Binder variants against a Rhodospirillales acyl-CoA transferase

The target was an acyl-CoA transferase from Rhodospirillales.

Target sequence: MADSPREAALKALFSALQGVPGPTVKRNEREDAKIPSGGLISLRDGDPGDPEVLLSPLQYAYTHRAELVVQVQASASASRDSALDTILRAIGAKLSADPTLGGVVDWATPGAPEIEDEAVEGAAGVKAAMVPVFLEYVSPTPLG

Starting binder sequence: PSIEELKELSELLKLEMRYLLRQFKRAESAEEMERILNEFKIVYEAFKKVSAALQEDDHEVNKFQFMIDFMEEQLEKAKAQ

The predicted pose of the binder on its target:
Amino acid sequence: MADSPREAALKALFSALQGVPGPTVKRNEREDAKIPSGGLISLRDGDPGDPEVLLSPLQYAYTHRAELVVQVQASASASRDSALDTILRAIGAKLSADPTLGGVVDWATPGAPEIEDEAVEGAAGVKAAMVPVFLEYVSPTPLG
Amino acid sequence: PSIEELKELSELLKLEMRYLLRQFKRAESAEEMERILNEFKIVYEAFKKVSAALQEDDHEVNKFQFMIDFMEEQLEKAKAQ
Repeated sequence: MADSPREAALKALFSALQGVPGPTVKRNEREDAKIPSGGLISLRDGDPGDPEVLLSPLQYAYTHRAELVVQVQASASASRDSALDTILRAIGAKLSADPTLGGVVDWATPGAPEIEDEAVEGAAGVKAAMVPVFLEYVSPTPLG
Repeated sequence: PSIEELKELSELLKLEMRYLLRQFKRAESAEEMERILNEFKIVYEAFKKVSAALQEDDHEVNKFQFMIDFMEEQLEKAKAQ
């Protein structure tokens, strides 16, 4: 059974993120709290949102908001700032280079990062950001 | 036109541009690609006027400009083949 357009879109984003140098990239994994030395990108499936309904034929056009949680750890604040910025820029570059994720989606757009003040409840020395990624795709039904 | 009518028009123009991008990706010749891109640009100019009339920020305008840049690059590659 082939993947739904939704699952294909998320898999394509996950695959593209594997090309970002440095961080470990995970999806739907429950690992211990240690952040790898190169940083961590955690893909959250997010929310397909309400579709626009297309006719002739009946199809559902989604702007699906996926989420990337990016985490870095270093003892110095300046090192955390730099490491996070480097990863965010690399994510942006990857999506700009392949805005259709190999043709799997109609379009993929990163949104502005939501950057946390030093993560108080995670561990000392952690800096994090959430990057929304809007995946545009069409599906024959809401479930695929 | 009312603010509500402009908002409806804005949404329709965005959907039309999304449709044209899908057709561009399915095009079988550089000639077809160019025709679709030209139509996209016409819709984009209308969208910019509506967006300005609604005093919206430039997020969506910039996204659609990037789509134009992407399609222009793909068209040039197709012409070089």

All structures and outcomes were computed rather than measured, with the effect of each change inferred from the predicted interface.

1. The first mutant combined Arg18Lys in the binder's helix 1 with Phe66Leu in helix 3, and ranked about level with the starting design, which remained the reference (the best design so far). Arg18 had lain against target Ala61 and Glu136, hydrogen bonded to Thr63 and the Tyr62 backbone, and formed a salt bridge with Glu136. Lysine kept only the bridge. Phe66 had rested on target Ser96 and Trp107, whereas leucine just grazed Trp107. The lost contacts appeared dispensable.

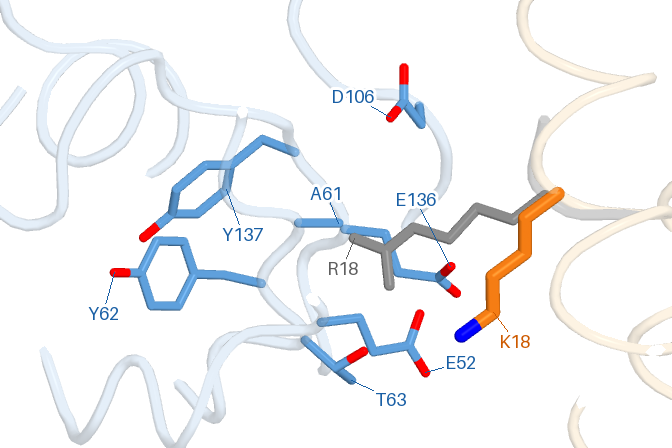
Arg18Lys, with the old side chain in gray, the new one in orange, and target residues including Tyr62, Thr63 and Glu136 in blue. These views use one predicted model apiece and draw its polar contacts as dashes; some don't hold up in repeat predictions, and the text doesn't count them.

2. With Phe70Val in helix 3, predicted affinity fell sharply. The phenylalanine had covered target Pro99, Thr100 and Trp107, a largely nonpolar patch where a loop meets a strand. The mutant could not be placed reliably on the target, possibly because valine is too short to span that patch.

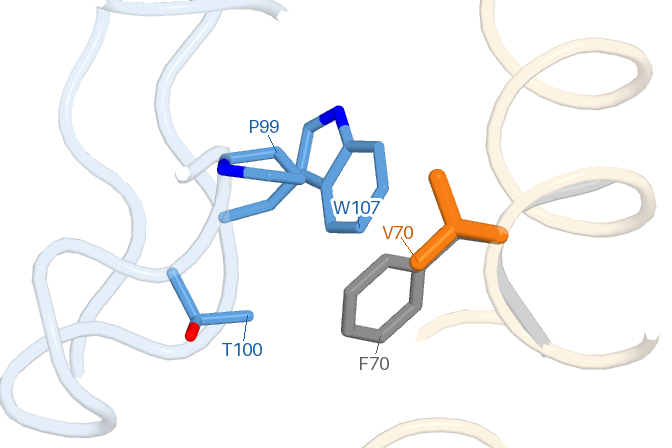
Phe70Val overlaid on the reference pose, beside target Pro99, Thr100 and Trp107.

3. Leu21Glu in helix 1 was strongly disfavored by the calculation. Leu21 had leaned on target Trp107, and no dependable binding arrangement emerged for the mutant. A likely cause was the cost of stripping water from a carboxylate beside the indole ring.

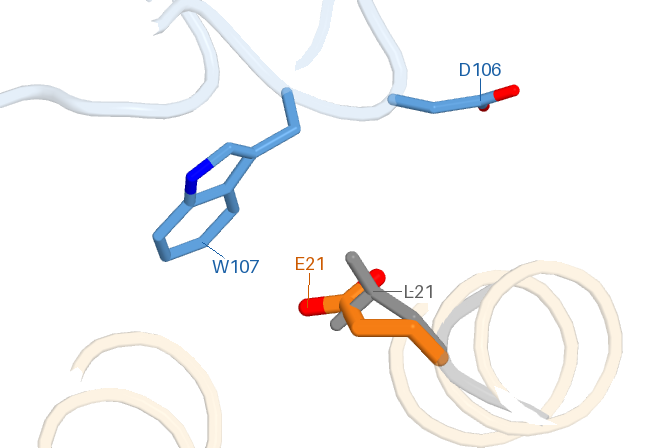
Leu21Glu superimposed on the reference pose, near target Asp106 and Trp107.

4. Arg18His together with Phe66Thr gave a poorer predicted binder. Histidine reduced the arginine's network to a hydrogen bond with target Glu136, while Thr66 touched target Trp107 but not Ser96. A small, polar, beta-branched residue may have suited this helical site poorly, although the two changes were not separated.

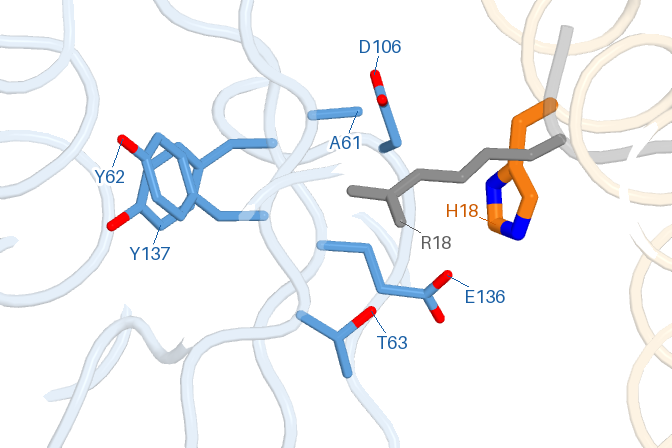
Arg18His among target Ala61, Tyr62, Thr63 and Glu136.

5. The mutant pairing Arg18Lys with Leu21Gly ranked far worse, and its position on the target was uncertain. Since Lys18 had been tolerated in mutant 1, suspicion fell on the glycine, which removed the side chain that had met target Trp107 and may also have loosened helix 1.

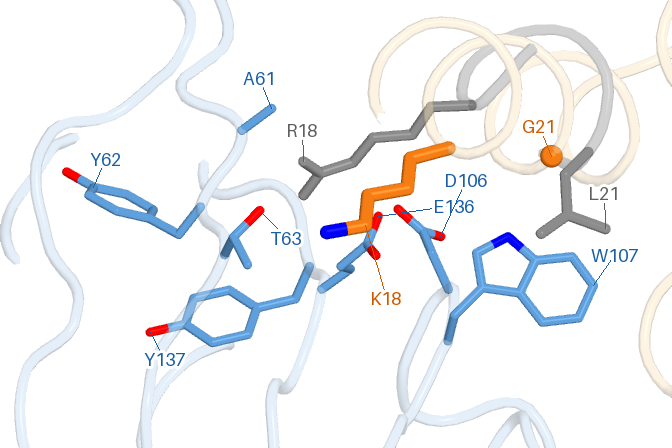
Arg18Lys and Leu21Gly, with target Thr63, Asp106, Trp107 and Glu136.

6. Arg18Tyr left predicted affinity essentially unchanged, and was not carried forward. Tyrosine lay against target Glu136 without the arginine's salt bridge or its hydrogen bonds to Tyr62 and Thr63. Those polar interactions apparently offered little net gain, perhaps because water satisfies such groups about as well.

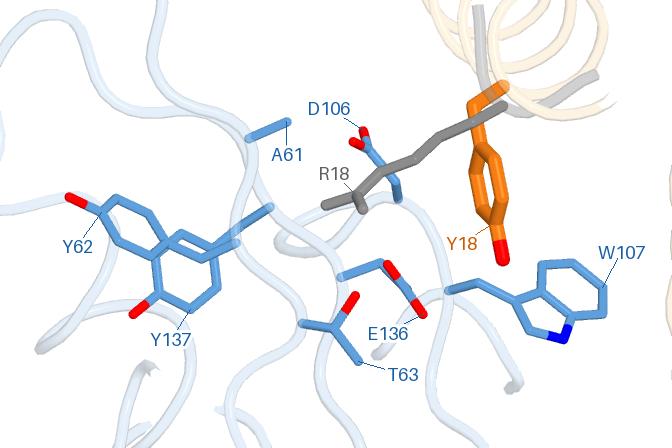
Arg18Tyr beside target Tyr62, Thr63 and Glu136.

7. Phe66Pro ranked worse than the reference. Proline lost target Ser96 and only brushed Trp107, and the nearby binder Lys63 lost both its contact with Trp107 and its salt bridge to target Glu136. Proline lacks the backbone hydrogen that a helix uses, so a local distortion could explain why the effect spread.

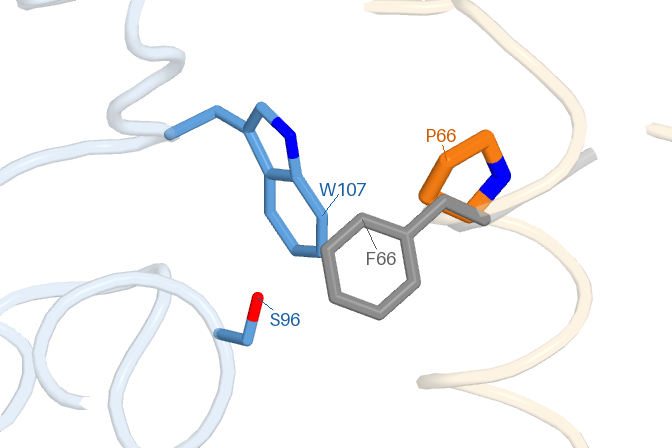
Phe66Pro facing target Ser96 and Trp107.

8. Leu21Lys in helix 1 and Lys63Tyr in helix 3 together made a much poorer predicted binder, with no trustworthy model of the complex. In the reference, both residues had touched target Trp107, and Lys63 had also met Thr109 and paired with Glu136. Either a new charge beside the indole or the loss of that pairing could have been responsible.

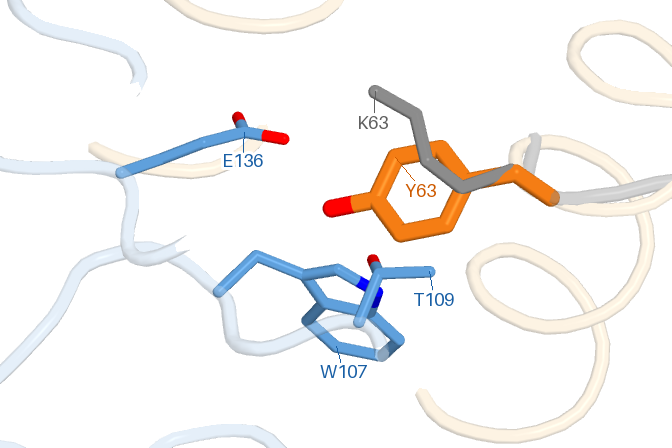
Lys63Tyr overlaid on the reference pose, with target Trp107, Thr109 and Glu136.

9. Leu21Phe was neither favored nor disfavored by the calculation, so leucine stayed. Phenylalanine kept the contact with target Trp107 and also reached Thr100, to no evident benefit. Set beside the mutants carrying glutamate, glycine or lysine here, this suggested a need for nonpolar bulk with some freedom of shape.

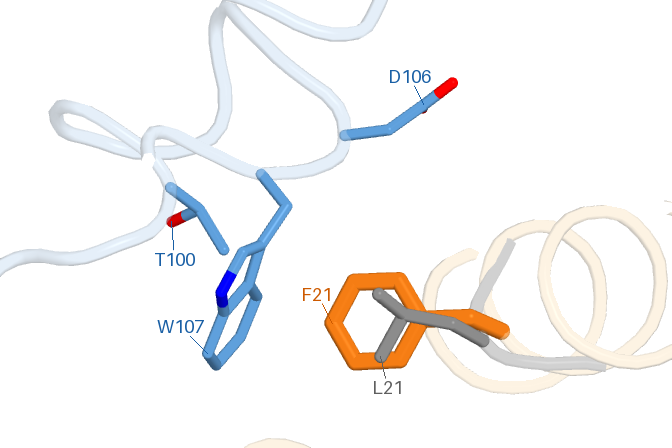
Leu21Phe near target Thr100, Asp106 and Trp107.

10. When Arg18Met was combined with Phe70Trp, predicted affinity rose greatly, and this mutant became the reference. Met18 lay against target Glu136 without the arginine's polar bonds, while Trp70 covered target Pro99, Thr100 and Trp107 as phenylalanine had. Elsewhere, binder Lys25 gained a hydrogen bond to the target's Asp106 backbone, binder Phe66 reached Pro99, and binder Leu21 lost touch with Trp107. The larger ring plausibly filled its patch better, but neither change was tested alone.

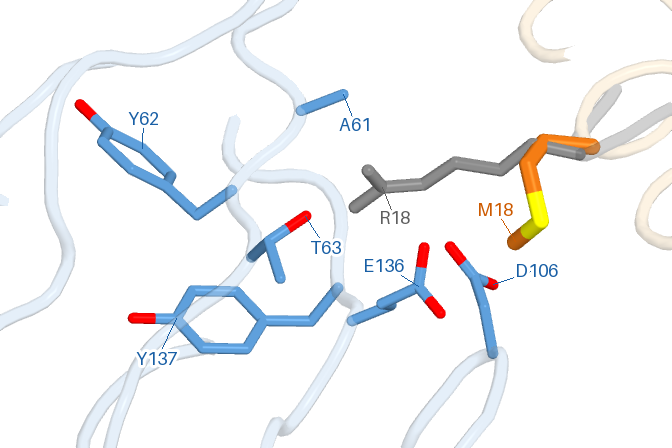
Arg18Met among target Ala61, Tyr62, Thr63 and Glu136.

11. Met67Phe in helix 3 ranked far worse than the new reference. Methionine had fitted against target Trp107, and the mutant had no reliably predicted placement. A rigid ring may have been unable to enter a space that the flexible methionine could adapt to.

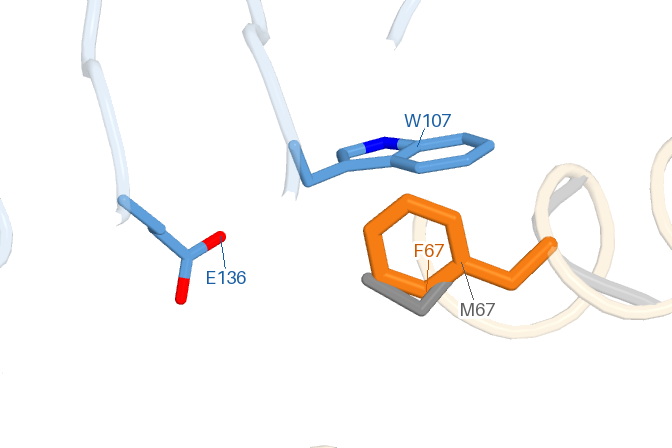
Met67Phe superimposed on the reference pose, near target Trp107 and Glu136.

12. Predicted affinity fell with Lys25Arg in helix 1. Lysine had hydrogen bonded to the backbone of target Val105 and Asp106 and formed a salt bridge with Asp106. Arginine kept the bridge and the Val105 bond, touched target Thr100, and traded the Asp106 backbone for that of Gly103. Binder Leu21 regained target Trp107, while binder Lys63 lost it. The compact lysine tip may have fitted this loop edge better, though the contacts gave no clear explanation.

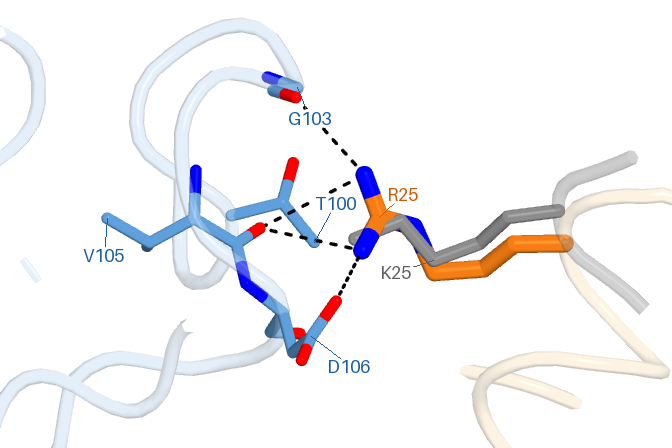
Lys25Arg beside target Thr100, Gly103, Val105 and Asp106.

13. The calculation strongly disfavored Trp70Leu. Without the indole that had covered target Pro99, Thr100 and Trp107, the binder could not be positioned with confidence. Leucine suits helices well, so this result and the earlier valine together pointed to a need for a broad aromatic surface.

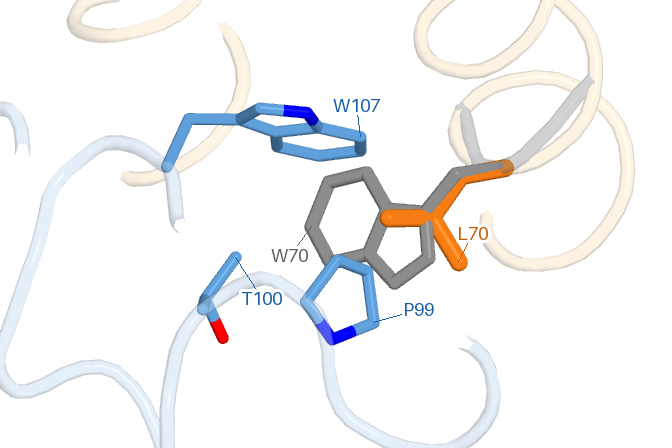
Trp70Leu overlaid on the reference pose, against target Pro99, Thr100 and Trp107.

14. Arg22Lys in helix 1 produced a far poorer predicted binder. Arginine had lain along target Asp106 and Val138 and formed a salt bridge with Asp106. Lysine still touched Asp106 but lost the bridge and Val138, while binder Leu21 regained target Trp107. Positive charge alone seemed insufficient, and the reach and flat shape of the guanidinium group probably mattered.

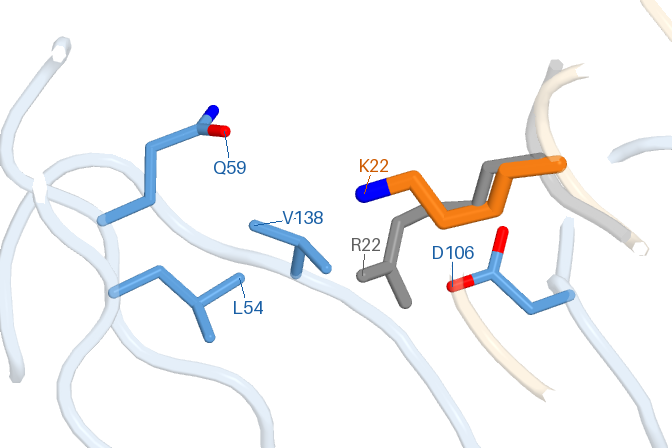
Arg22Lys with target Leu54, Gln59, Asp106 and Val138.

15. Glu11Arg in helix 1 ranked better and was carried into the reference, joining Met18 and Trp70. The binder's glutamate had sat close to another negative charge, target Glu52. Arginine instead lay against Glu52 and formed a salt bridge, so the gain most likely came from turning repulsion into attraction.

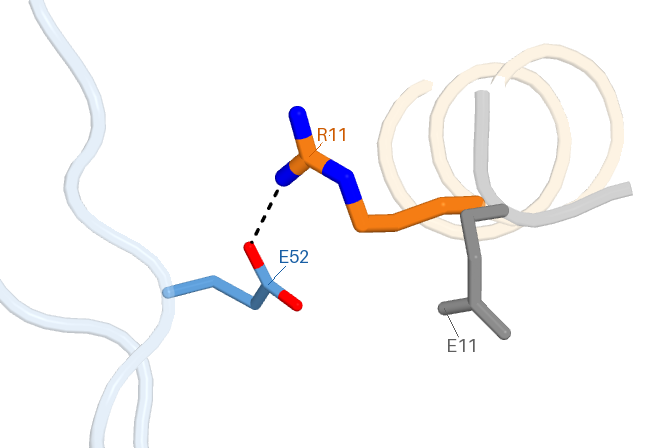
Glu11Arg opposite target Glu52.

16. With Met18Arg and Lys63Tyr together, predicted affinity fell steeply. Arg18 recovered its hydrogen bonds to target Tyr62 and Thr63 and its salt bridge with Glu136. Tyr63 touched target Thr109 but gave up the lysine's Trp107 contact and Glu136 bridge, and binder Lys25 lost its bond to the target's Asp106 backbone. Both mutants containing Tyr63 ranked far worse, which cast doubt on it, but reverting position 18 may also have contributed.

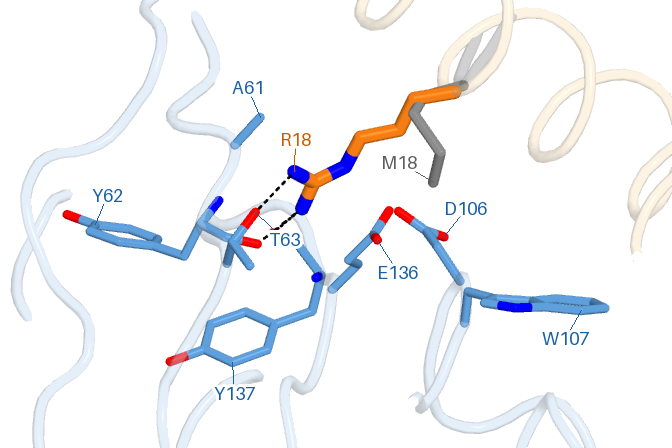
Met18Arg near target Tyr62, Thr63, Trp107 and Glu136.

17. His59Phe in helix 3 gave a better predicted binder and was kept. Histidine had made no consistent contact with the target, whereas phenylalanine settled against target Thr109 and Phe134. The more hydrophobic ring probably helped by extending the interface across these strand residues.

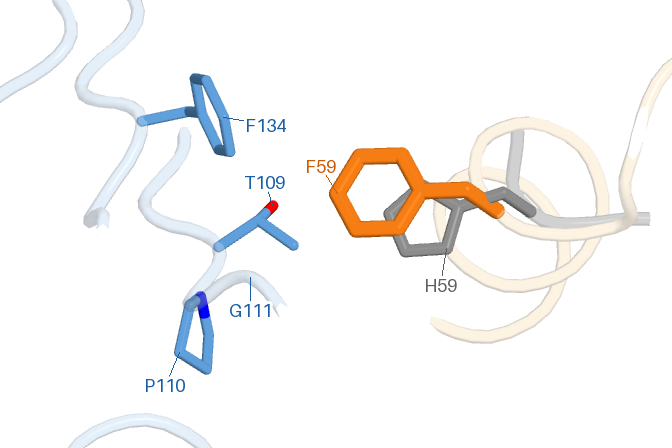
His59Phe beside target Thr109, Pro110, Gly111 and Phe134.

The best design overall was mutant 17, carrying Glu11Arg, Arg18Met, His59Phe and Phe70Trp. It ranked far better than the start, and its interface was predicted with confidence.

Final binder sequence: PSIEELKELSRLLKLEMMYLLRQFKRAESAEEMERILNEFKIVYEAFKKVSAALQEDDFEVNKFQFMIDWMEEQLEKAKAQ

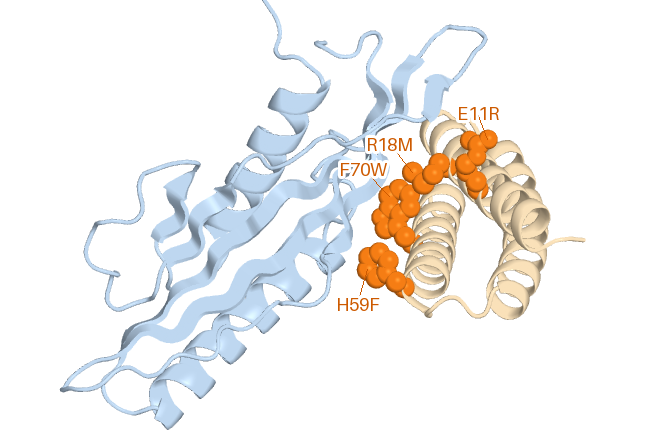
The final complex, with the target in pale blue, the binder in pale orange, and the side chains from Glu11Arg, Arg18Met, His59Phe and Phe70Trp as orange spheres.

The predictions favored a binder that surrounded target Trp107 and the neighboring Pro99 and Thr100 with nonpolar side chains. Binder position 70 called for a large aromatic residue, tryptophan in the best design, and position 67 preferred methionine to phenylalanine. Position 21 accepted leucine or phenylalanine, as did position 66, where leucine was tested only alongside another change. Phenylalanine at 59 extended this surface to target Thr109 and Phe134.

Around that core, the calculation favored positive binder residues facing the target's acidic ones: Arg11 at Glu52, Arg22 at Asp106, Lys25 at the backbone of Val105 and Asp106, and probably Lys63 at Glu136. Position 18 was more tolerant and needed no salt bridge, with methionine in the best design. The predictions argued against small or aliphatic residues at 70, charge or glycine at 21, proline and possibly threonine at 66, an acid facing target Glu52, and probably tyrosine at 63. Even swapping lysine and arginine at 22 or 25 lowered predicted affinity, which suggested that those sites selected for shape as well as charge.